Mutating a minibinder against a DUF4625 domain-containing protein

The target was a DUF4625 domain-containing protein from an Ignavibacteria bacterium. Its binding site lay mostly on beta strands and included an exposed strand edge with hydrophobic and charged side chains nearby. Nothing here rests on measured binding; every structure and effect is a prediction.

Target sequence: MRMILISFFLPLLFLSCSREKQVDFRIYDLDIYSIPIDEESTQQEVYASAKVEGFKTISENGNYKFHILLEADLITPDNKVVQSIARLDTTGVQSEKFGKYLNLEVSFILDEKYPLGKYQILLRGKDLMNNKVSEKRQEFTLD

Starting binder sequence: RITVTIYVTDDDDDDDYFYVTATVIIVDDDDDGNYFVHTNTYTYKFPRGDDSSARLLLRRLLLRLRRR

Backbone model:
């Protein structure tokens, strides 16, 4: 029956065409800022804040779940690297779907041993649901 | 409800650094239909001997959680 065979093909093609384009796992809008600990301290807390999108969510028992690993490497003005100075393993489970992106941040303390000058943060992300990775680098100045 | 667990990792495999881990679990089980659990595990890397920076960072983390 040729008509039945053609009818089965059309639904399969529509499912293929209706498949939502997967947004790539990416880190964007990386913002780095520092806050003095107090007026008299030489120590500063540095924040690396970013948006993360394109992460996989799984449906489980009427809930949605994500799992993301975020690591920050610090590159000093004298080109030393402090690998994984801050790390965040974040899991979310909720009854509603997640929005398009997450606001994630990590922070660390820089005391007086760190020289003044231009630093870089390499923010490395991994989606632990599918092992996709993304990186974002940003300069900041400690003054 | 917010649950905070803090561990210091005394792993002697790293000569120059020690690590502090803080796990923050936020649970909101509202009335009907609204449920979420968010678990954030922060791991911080400090030069050995820098216990004061570790205590300071954890104190500031706890203050941020109190303000929400």
């Amino acid at each position: 029956m040729r008509m039945i065979l053609i009818s089965f093909f059309l639904p399969l093609l529509f499912l293929s065409c209706s498949r939502e384009k997967q947004v790539d796992f990416r880190i964007y809008d990386l913002d780095i800022y520092s806050i003095p600990i107090d007026e008299e301290s030489t120590q500063q807390e540095v924040y690396a804040s970013a948006k993360v999108e394109g992460f996989k969510t799984i449906s489980e028992n009427g809930n949605y779940k994500f799992h993301i690993l975020l690591e920050a490497d610090l590159i000093t003005p004298d080109n030393k690297v402090v690998q994984s100075i801050a790390r965040l393993d974040t899991t979310g489970v909720q009854s509603e779907k997640f929005g398009k992106y997450l606001n994630l941040e990590v922070s660390f303390i820089l005391d007086e041993k760190y020289p003044l000058g231009k630093y870089q943060i390499l923010l490395r992300g991994k989606d632990l649901m599918n092992n996709k990775v993304s990186e974002k680098r940003q300069e900041f100045t400690l003054d | 409800r917010i649950t905070v667990t803090i561990y210091v990792t005394d792993d002697d495999d790293d000569d120059d650094y020690f690590y502090v881990t803080a796990t923050v679990i936020i649970v909101d089980d509202d009335d009907d239909g609204n449920y979420f659990v968010h678990t954030n595990t922060y791991t911080y890397k400090f030069p050995r001997g820098d216990d004061s920076s570790a205590r300071l960072l954890l104190r500031r983390l706890l203050l941020r959680l109190r303000r929400r």

The 68-residue binder paired its third strand with target residues I85 to S95 through backbone hydrogen bonds, while its helix lay against target I37, E45, Y47, F108 and I109. Each trial mutated the running best, initially the starting binder.

Trial 1 changed F to W at position 36, T to R at 41, Y to T at 42 and R to Y at 60. The original residues had, respectively, rested on target Q94, paired with D89, packed against L88, and touched I37 while forming a salt bridge with E45. Carrying these mutations, the binder was predicted to attach far less firmly. Binder T42 scarcely reached target L88, Y60 could not keep the salt bridge, and R41 gained one with target D89 but approached the positive R87. Any of these changes could have contributed.

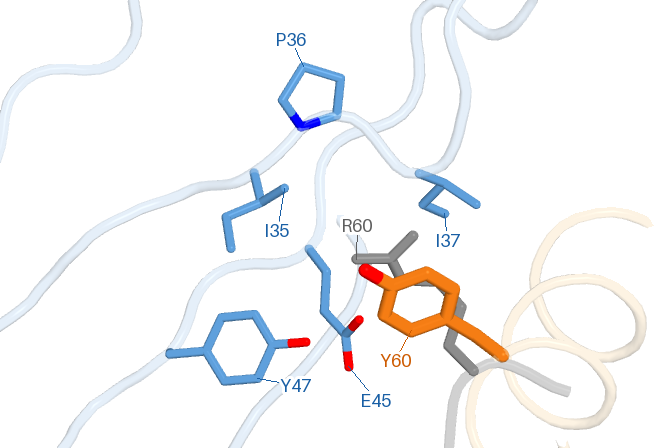
R to Y at position 60 near target I37, E45 and Y47, with the old side chain gray, the new one orange and target residues blue. In every panel, a dashed line is a polar contact in that particular model; the text goes by what most predictions agree on, which may be fewer bonds.

Trial 2 changed V to L at position 37, N to L at 40, D to P at 50 and R to E at 64. Binder V37 had paired with target V93, N40 had contacted L88 and T90, D50 had sat near D111, and R64 had held E45 and Y47. Computed engagement was greatly reduced relative to the running best. No reliable binding arrangement emerged, so the cause remained uncertain, although reversing a charge beside target E45 was a plausible liability.

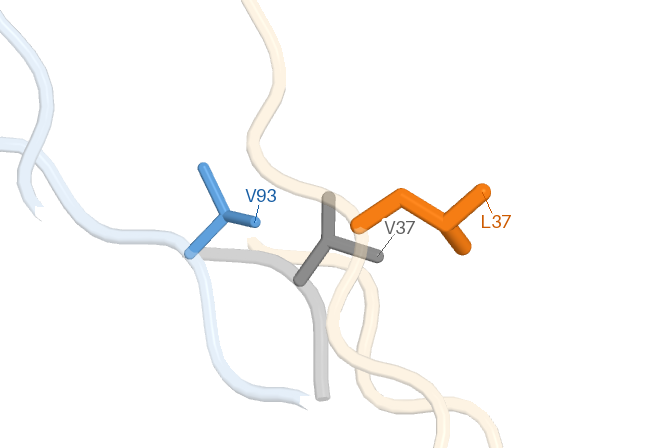
V to L at position 37 beside target V93, with the variant superimposed on the earlier pose.

Trial 3 changed S to E at position 52, a helix residue without a lasting target contact. The variant's predicted engagement remained steady. The glutamate found no partner either, which probably explained the indifference.

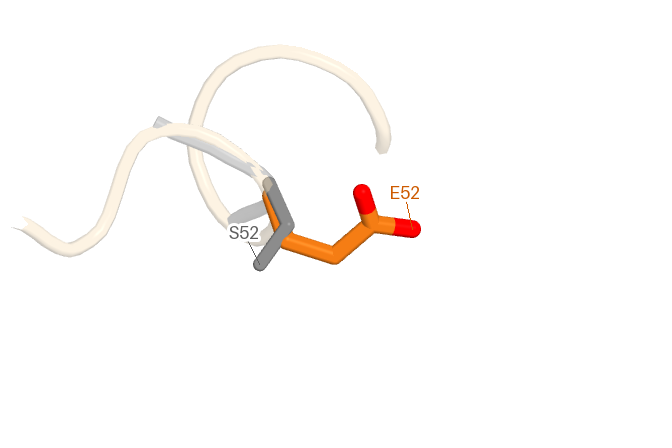
S to E at position 52, with no target residue near enough to draw.

Trial 4 changed H to I at position 38, D to S at 50, S to A at 53 and L to I at 56. On the strand, binder H38 had rested on target G92; in the loop, D50 had faced the similarly negative D111. On the helix, S53 had contacted target Q43 and I109, and L56 had touched I37. With these mutations, the binder was expected to attach more firmly, and all four entered the running best. Binder S50 now hydrogen bonded to target D111, A53 kept I109, I56 reached both I37 and I109, and I38 grazed F66. Relieved repulsion and better hydrophobic packing may both have helped, but no mutation was tested alone.

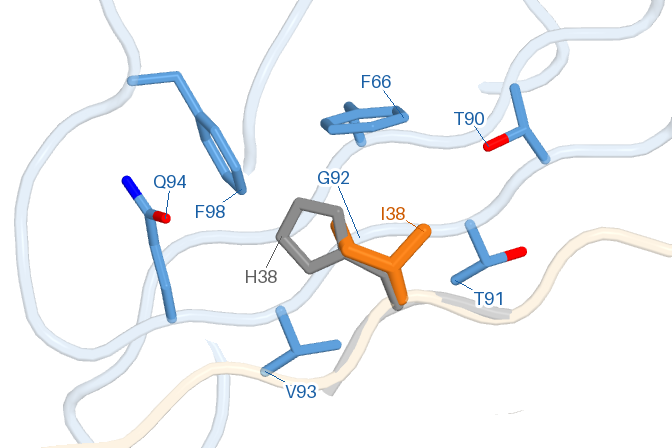
H to I at position 38 near target F66, T90, T91 and G92.

Trial 5 changed P to E at position 47, where the strand's proline had packed against target K113 and Y114. Modelled engagement was comparable to the running best, which was retained. The glutamate formed a salt bridge with target K113 and a hydrogen bond with Y114, perhaps merely compensating for the lost packing.

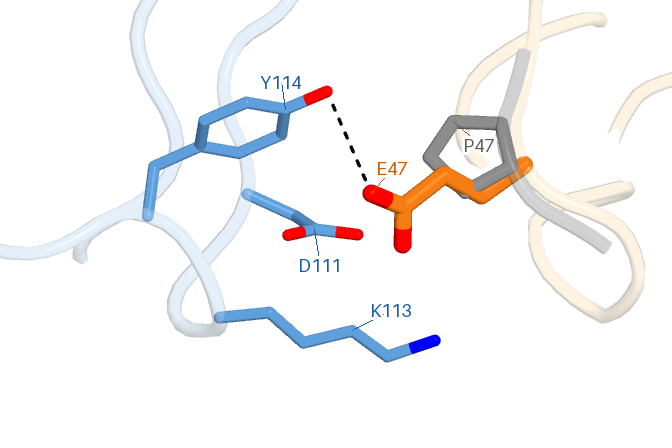
P to E at position 47 near target D111, K113 and Y114.

Trial 6 changed Y to R at position 44, a strand residue only lightly touching target I85 and S107. The variant's predicted engagement faded sharply. Arginine gained a salt bridge with target E45 and hydrogen bonds with S107, but binder I56 lost target I109 and binder L57 lost F108. The tyrosine may have supported the helix's packing in a way that a flexible, charged side chain could not.

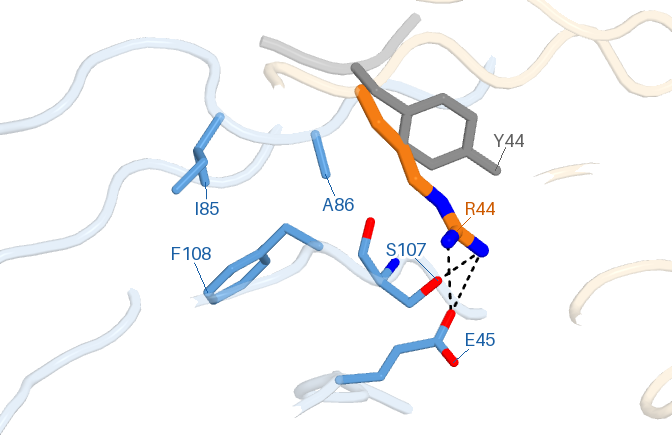
Y to R at position 44 near target E45, I85, S107 and F108.

Trial 7 changed G to A at position 49, a loop residue that brushed target K113. Carrying alanine, the binder was predicted to attach less firmly. The new residue had no consistent target contact. So small a contact change explained little; the loop possibly needed a backbone shape that glycine adopts more easily.

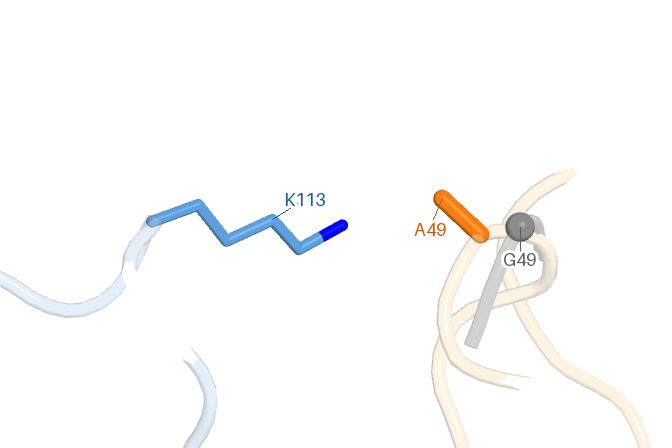
G to A at position 49 near target K113.

Trial 8 changed Y to F at position 17, N to M at 34, N to A at 40 and S to G at 50. Binder Y17 had packed on target V82, N34 had skimmed S95, N40 had contacted L88 and T90, and S50 had hydrogen bonded to D111. Computed engagement was reduced relative to the running best. Binder F17 kept target V82 and M34 reached E96, but A40 made only faint contacts and G50 lost D111. The two shortened side chains were reasonable suspects.

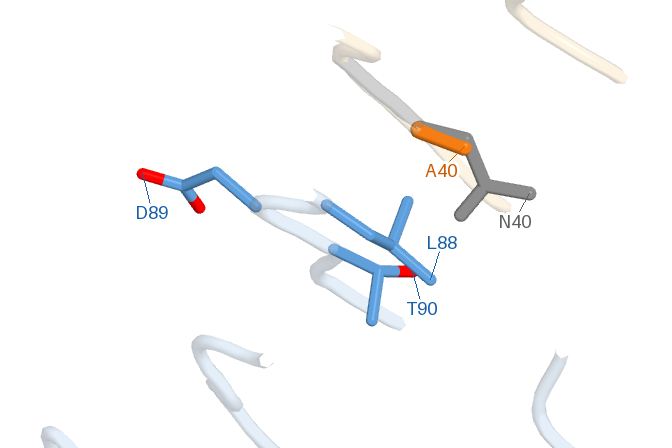
N to A at position 40 near target L88, D89 and T90.

Trial 9 changed K to Y at position 45. This strand lysine had packed along target V82, S84 and I85 and hydrogen bonded to the backbones of Q83 and I85. The variant's expected engagement fell steeply. Tyrosine still touched target V82 and I85, but both hydrogen bonds vanished, and binder Y17 lost V82. The bulky ring probably disturbed this end of the strand pairing.

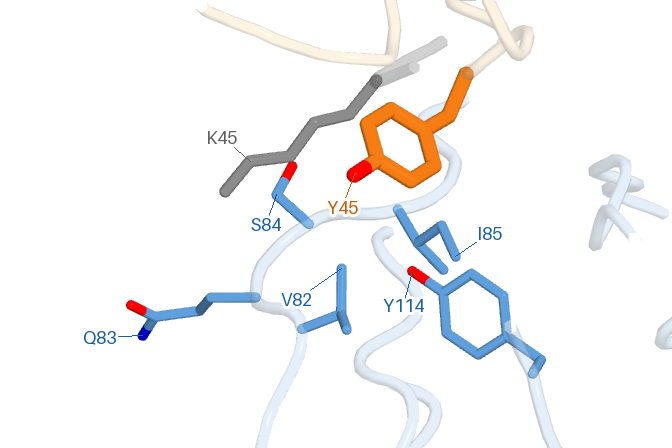
K to Y at position 45 near target V82, Q83, S84 and I85.

Trial 10 changed F to Q at position 36, where the strand's phenylalanine had rested on target Q94. With this mutation, the binder was predicted to attach more firmly, and the variant became the running best. Glutamine preserved the packing and added a hydrogen bond to target Q94. An amide, able to donate and accept hydrogen bonds, apparently suited this polar neighbor better than a hydrophobic ring did.

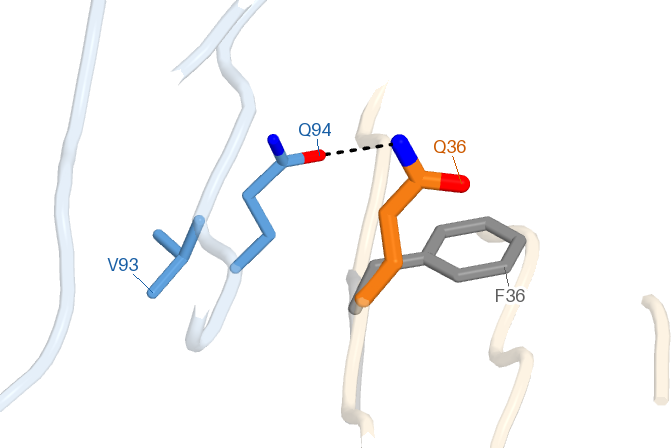
F to Q at position 36 near target V93 and Q94.

Trial 11 changed N to G at position 40, removing a side chain that packed against target L88 and hydrogen bonded to T90. Modelled engagement declined relative to the running best. Glycine kept only marginal contacts there. Lost packing was a likely reason, and glycine's flexibility may also have loosened the strand.

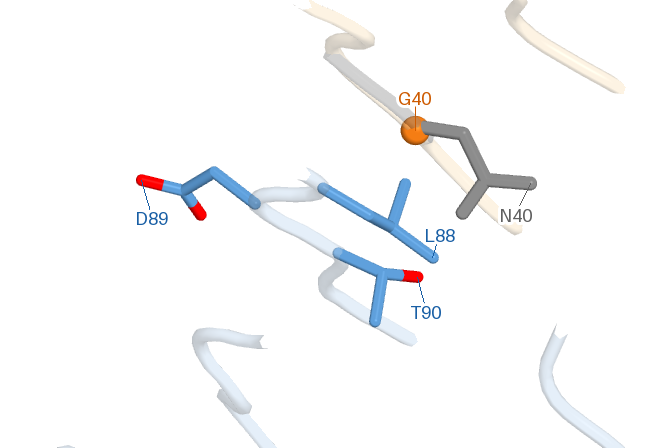
N to G at position 40 near target L88, D89 and T90.

Trial 12 changed Y to H at position 44, again replacing the ring that skirted target I85 and S107. The variant's predicted engagement weakened, though less than with arginine. Histidine gained a hydrogen bond to the backbone of target S107. Both replacements had thus added polar contacts without benefit, suggesting that the larger aromatic ring mattered more than its sparse target contacts implied.

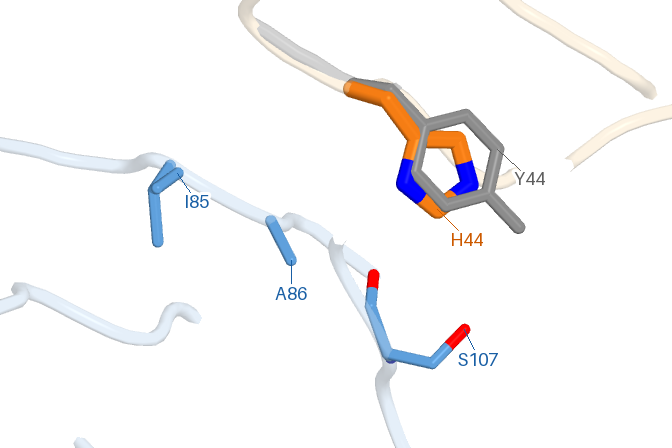
Y to H at position 44 near target I85, A86 and S107.

Trial 13 changed Y to F at position 17, on the second strand beside target V82. Carrying this mutation alone, the binder was expected to attach about as firmly, and the running best stayed. Phenylalanine kept the same packing, so the hydroxyl seemed dispensable and this mutation was unlikely to explain trial 8.

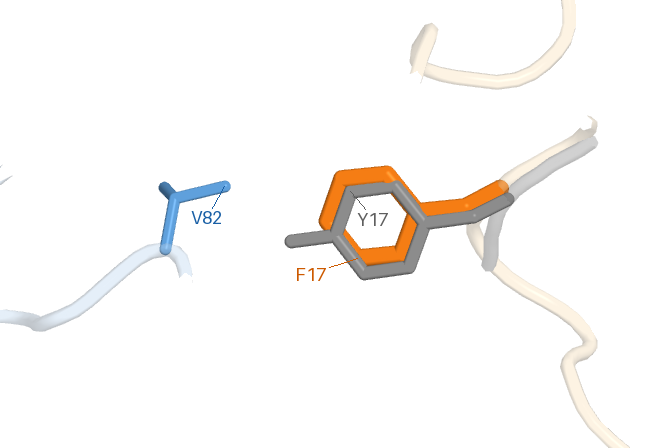
Y to F at position 17 beside target V82.

Trial 14 changed L to I at position 57, where the helix packed against target F108 and I109. Computed engagement matched the running best, which was kept. Isoleucine retained both contacts, suggesting that this hydrophobic patch accepted either branching pattern.

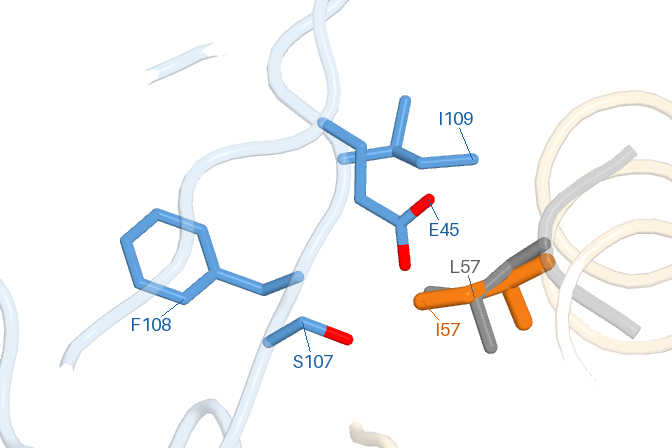
L to I at position 57 near target S107, F108 and I109.

Trial 15 changed G to K at position 33, T to Q at 41, L to N at 57 and R to E at 64. Binder G33 had grazed target S95, T41 had paired with D89, L57 had covered F108 and I109, and R64 had held E45 and Y47. The variant's predicted engagement dropped greatly. Binder K33 and Q41 made backbone hydrogen bonds, but N57 lost target F108 while bonding to E45. Binder E64 lost both of arginine's partners and approached the negative target E105. The helix mutations were the likelier causes, though neither was isolated.

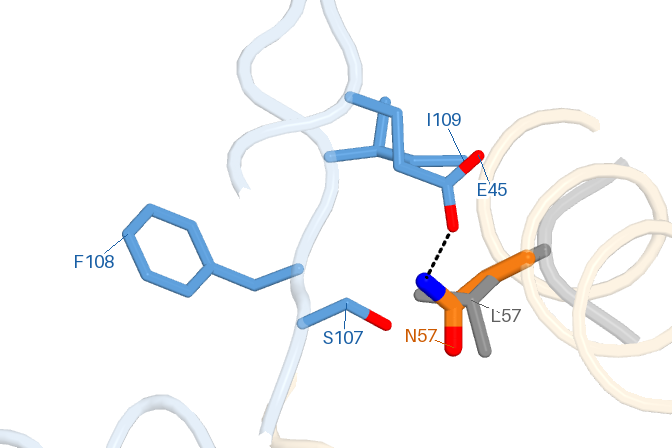
L to N at position 57 near target E45, F108 and I109.

Trial 16 changed Y to E at position 35, whose backbone had hydrogen bonded to target S95. With glutamate, the binder was predicted to attach about as firmly, leaving the running best in place. The position's contacts became faint, but binder N34 gained a hydrogen bond to target S95, perhaps making up the difference.

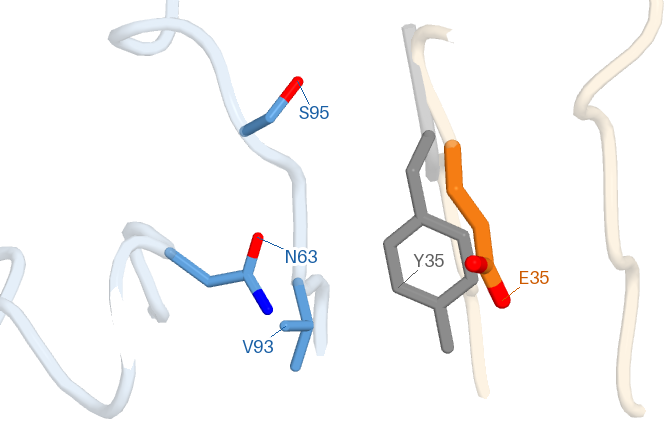
Y to E at position 35 near target N63, V93 and S95.

Trial 17 changed N to Q at position 40, S to D at 52, A to S at 53 and R to L at 66. Binder N40 had contacted target L88 and T90, S52 had brushed Q43, A53 had touched I109, and R66 had lacked a partner. Modelled engagement was comparable, and the running best was unchanged. Binder S53 kept target I109, while D52 and L66 made no lasting contacts. Binder Q40 kept target L88 without bonding to T90, hinting that packing mattered more there than the hydrogen bond.

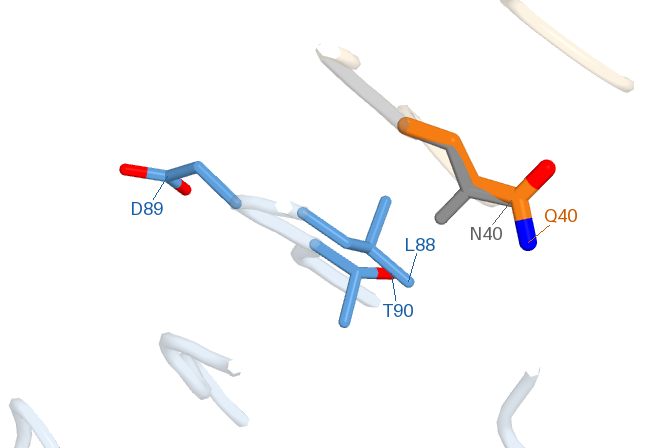
N to Q at position 40 near target L88, D89 and T90.

Trial 18 changed D to V at position 13, a loop residue with no regular target contact. The variant's predicted engagement held steady, and it was not adopted. Valine likewise stayed clear of the target, probably explaining the tolerance.

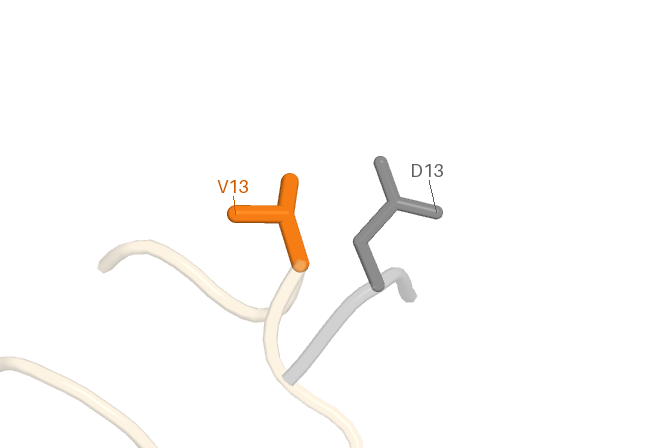
D to V at position 13, with the earlier binder superimposed on the new pose and no target residue near enough to draw.

The best design overall came from trial 10, combining F to Q at position 36 with the four mutations of trial 4. It was predicted to bind better than the starting binder, with a confidently modelled interface.

Final binder sequence: RITVTIYVTDDDDDDDYFYVTATVIIVDDDDDGNYQVITNTYTYKFPRGSDSAARILLRRLLLRLRRR

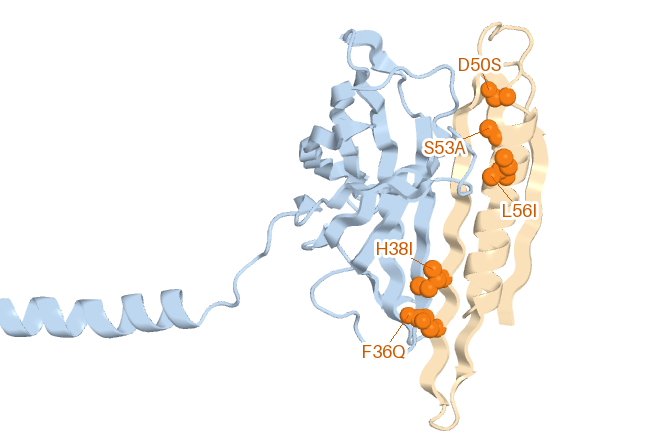
The final complex, with the target pale blue, the binder pale orange and side chains differing from the start as orange spheres.

The predictions favored a binder strand paired with the target's edge through positions 37, 39, 41, 43 and 45. Along it, they favored glutamine at 36 for target Q94, an amide large enough to reach L88 at 40, tyrosine at 44 and lysine at 45. Binder I38 and Y42 added packing against target F66 and L88, and either tyrosine or phenylalanine at 17 covered V82. The preferred loop had glycine at 49 and serine at 50, facing target D111.

On the helix, the predictions favored a small residue at 53 and branched hydrophobic residues at 56 and 57 against target I37, F108 and I109, with arginines at 60 and 64 for E45. Evidence at 38, 42, 50, 53, 56, 60 and 64 came only from grouped mutations. The changes to avoid were glycine at 40, arginine or histidine at 44, tyrosine at 45, alanine at 49 and, less certainly, a polar residue at 57 or a negative charge at 64.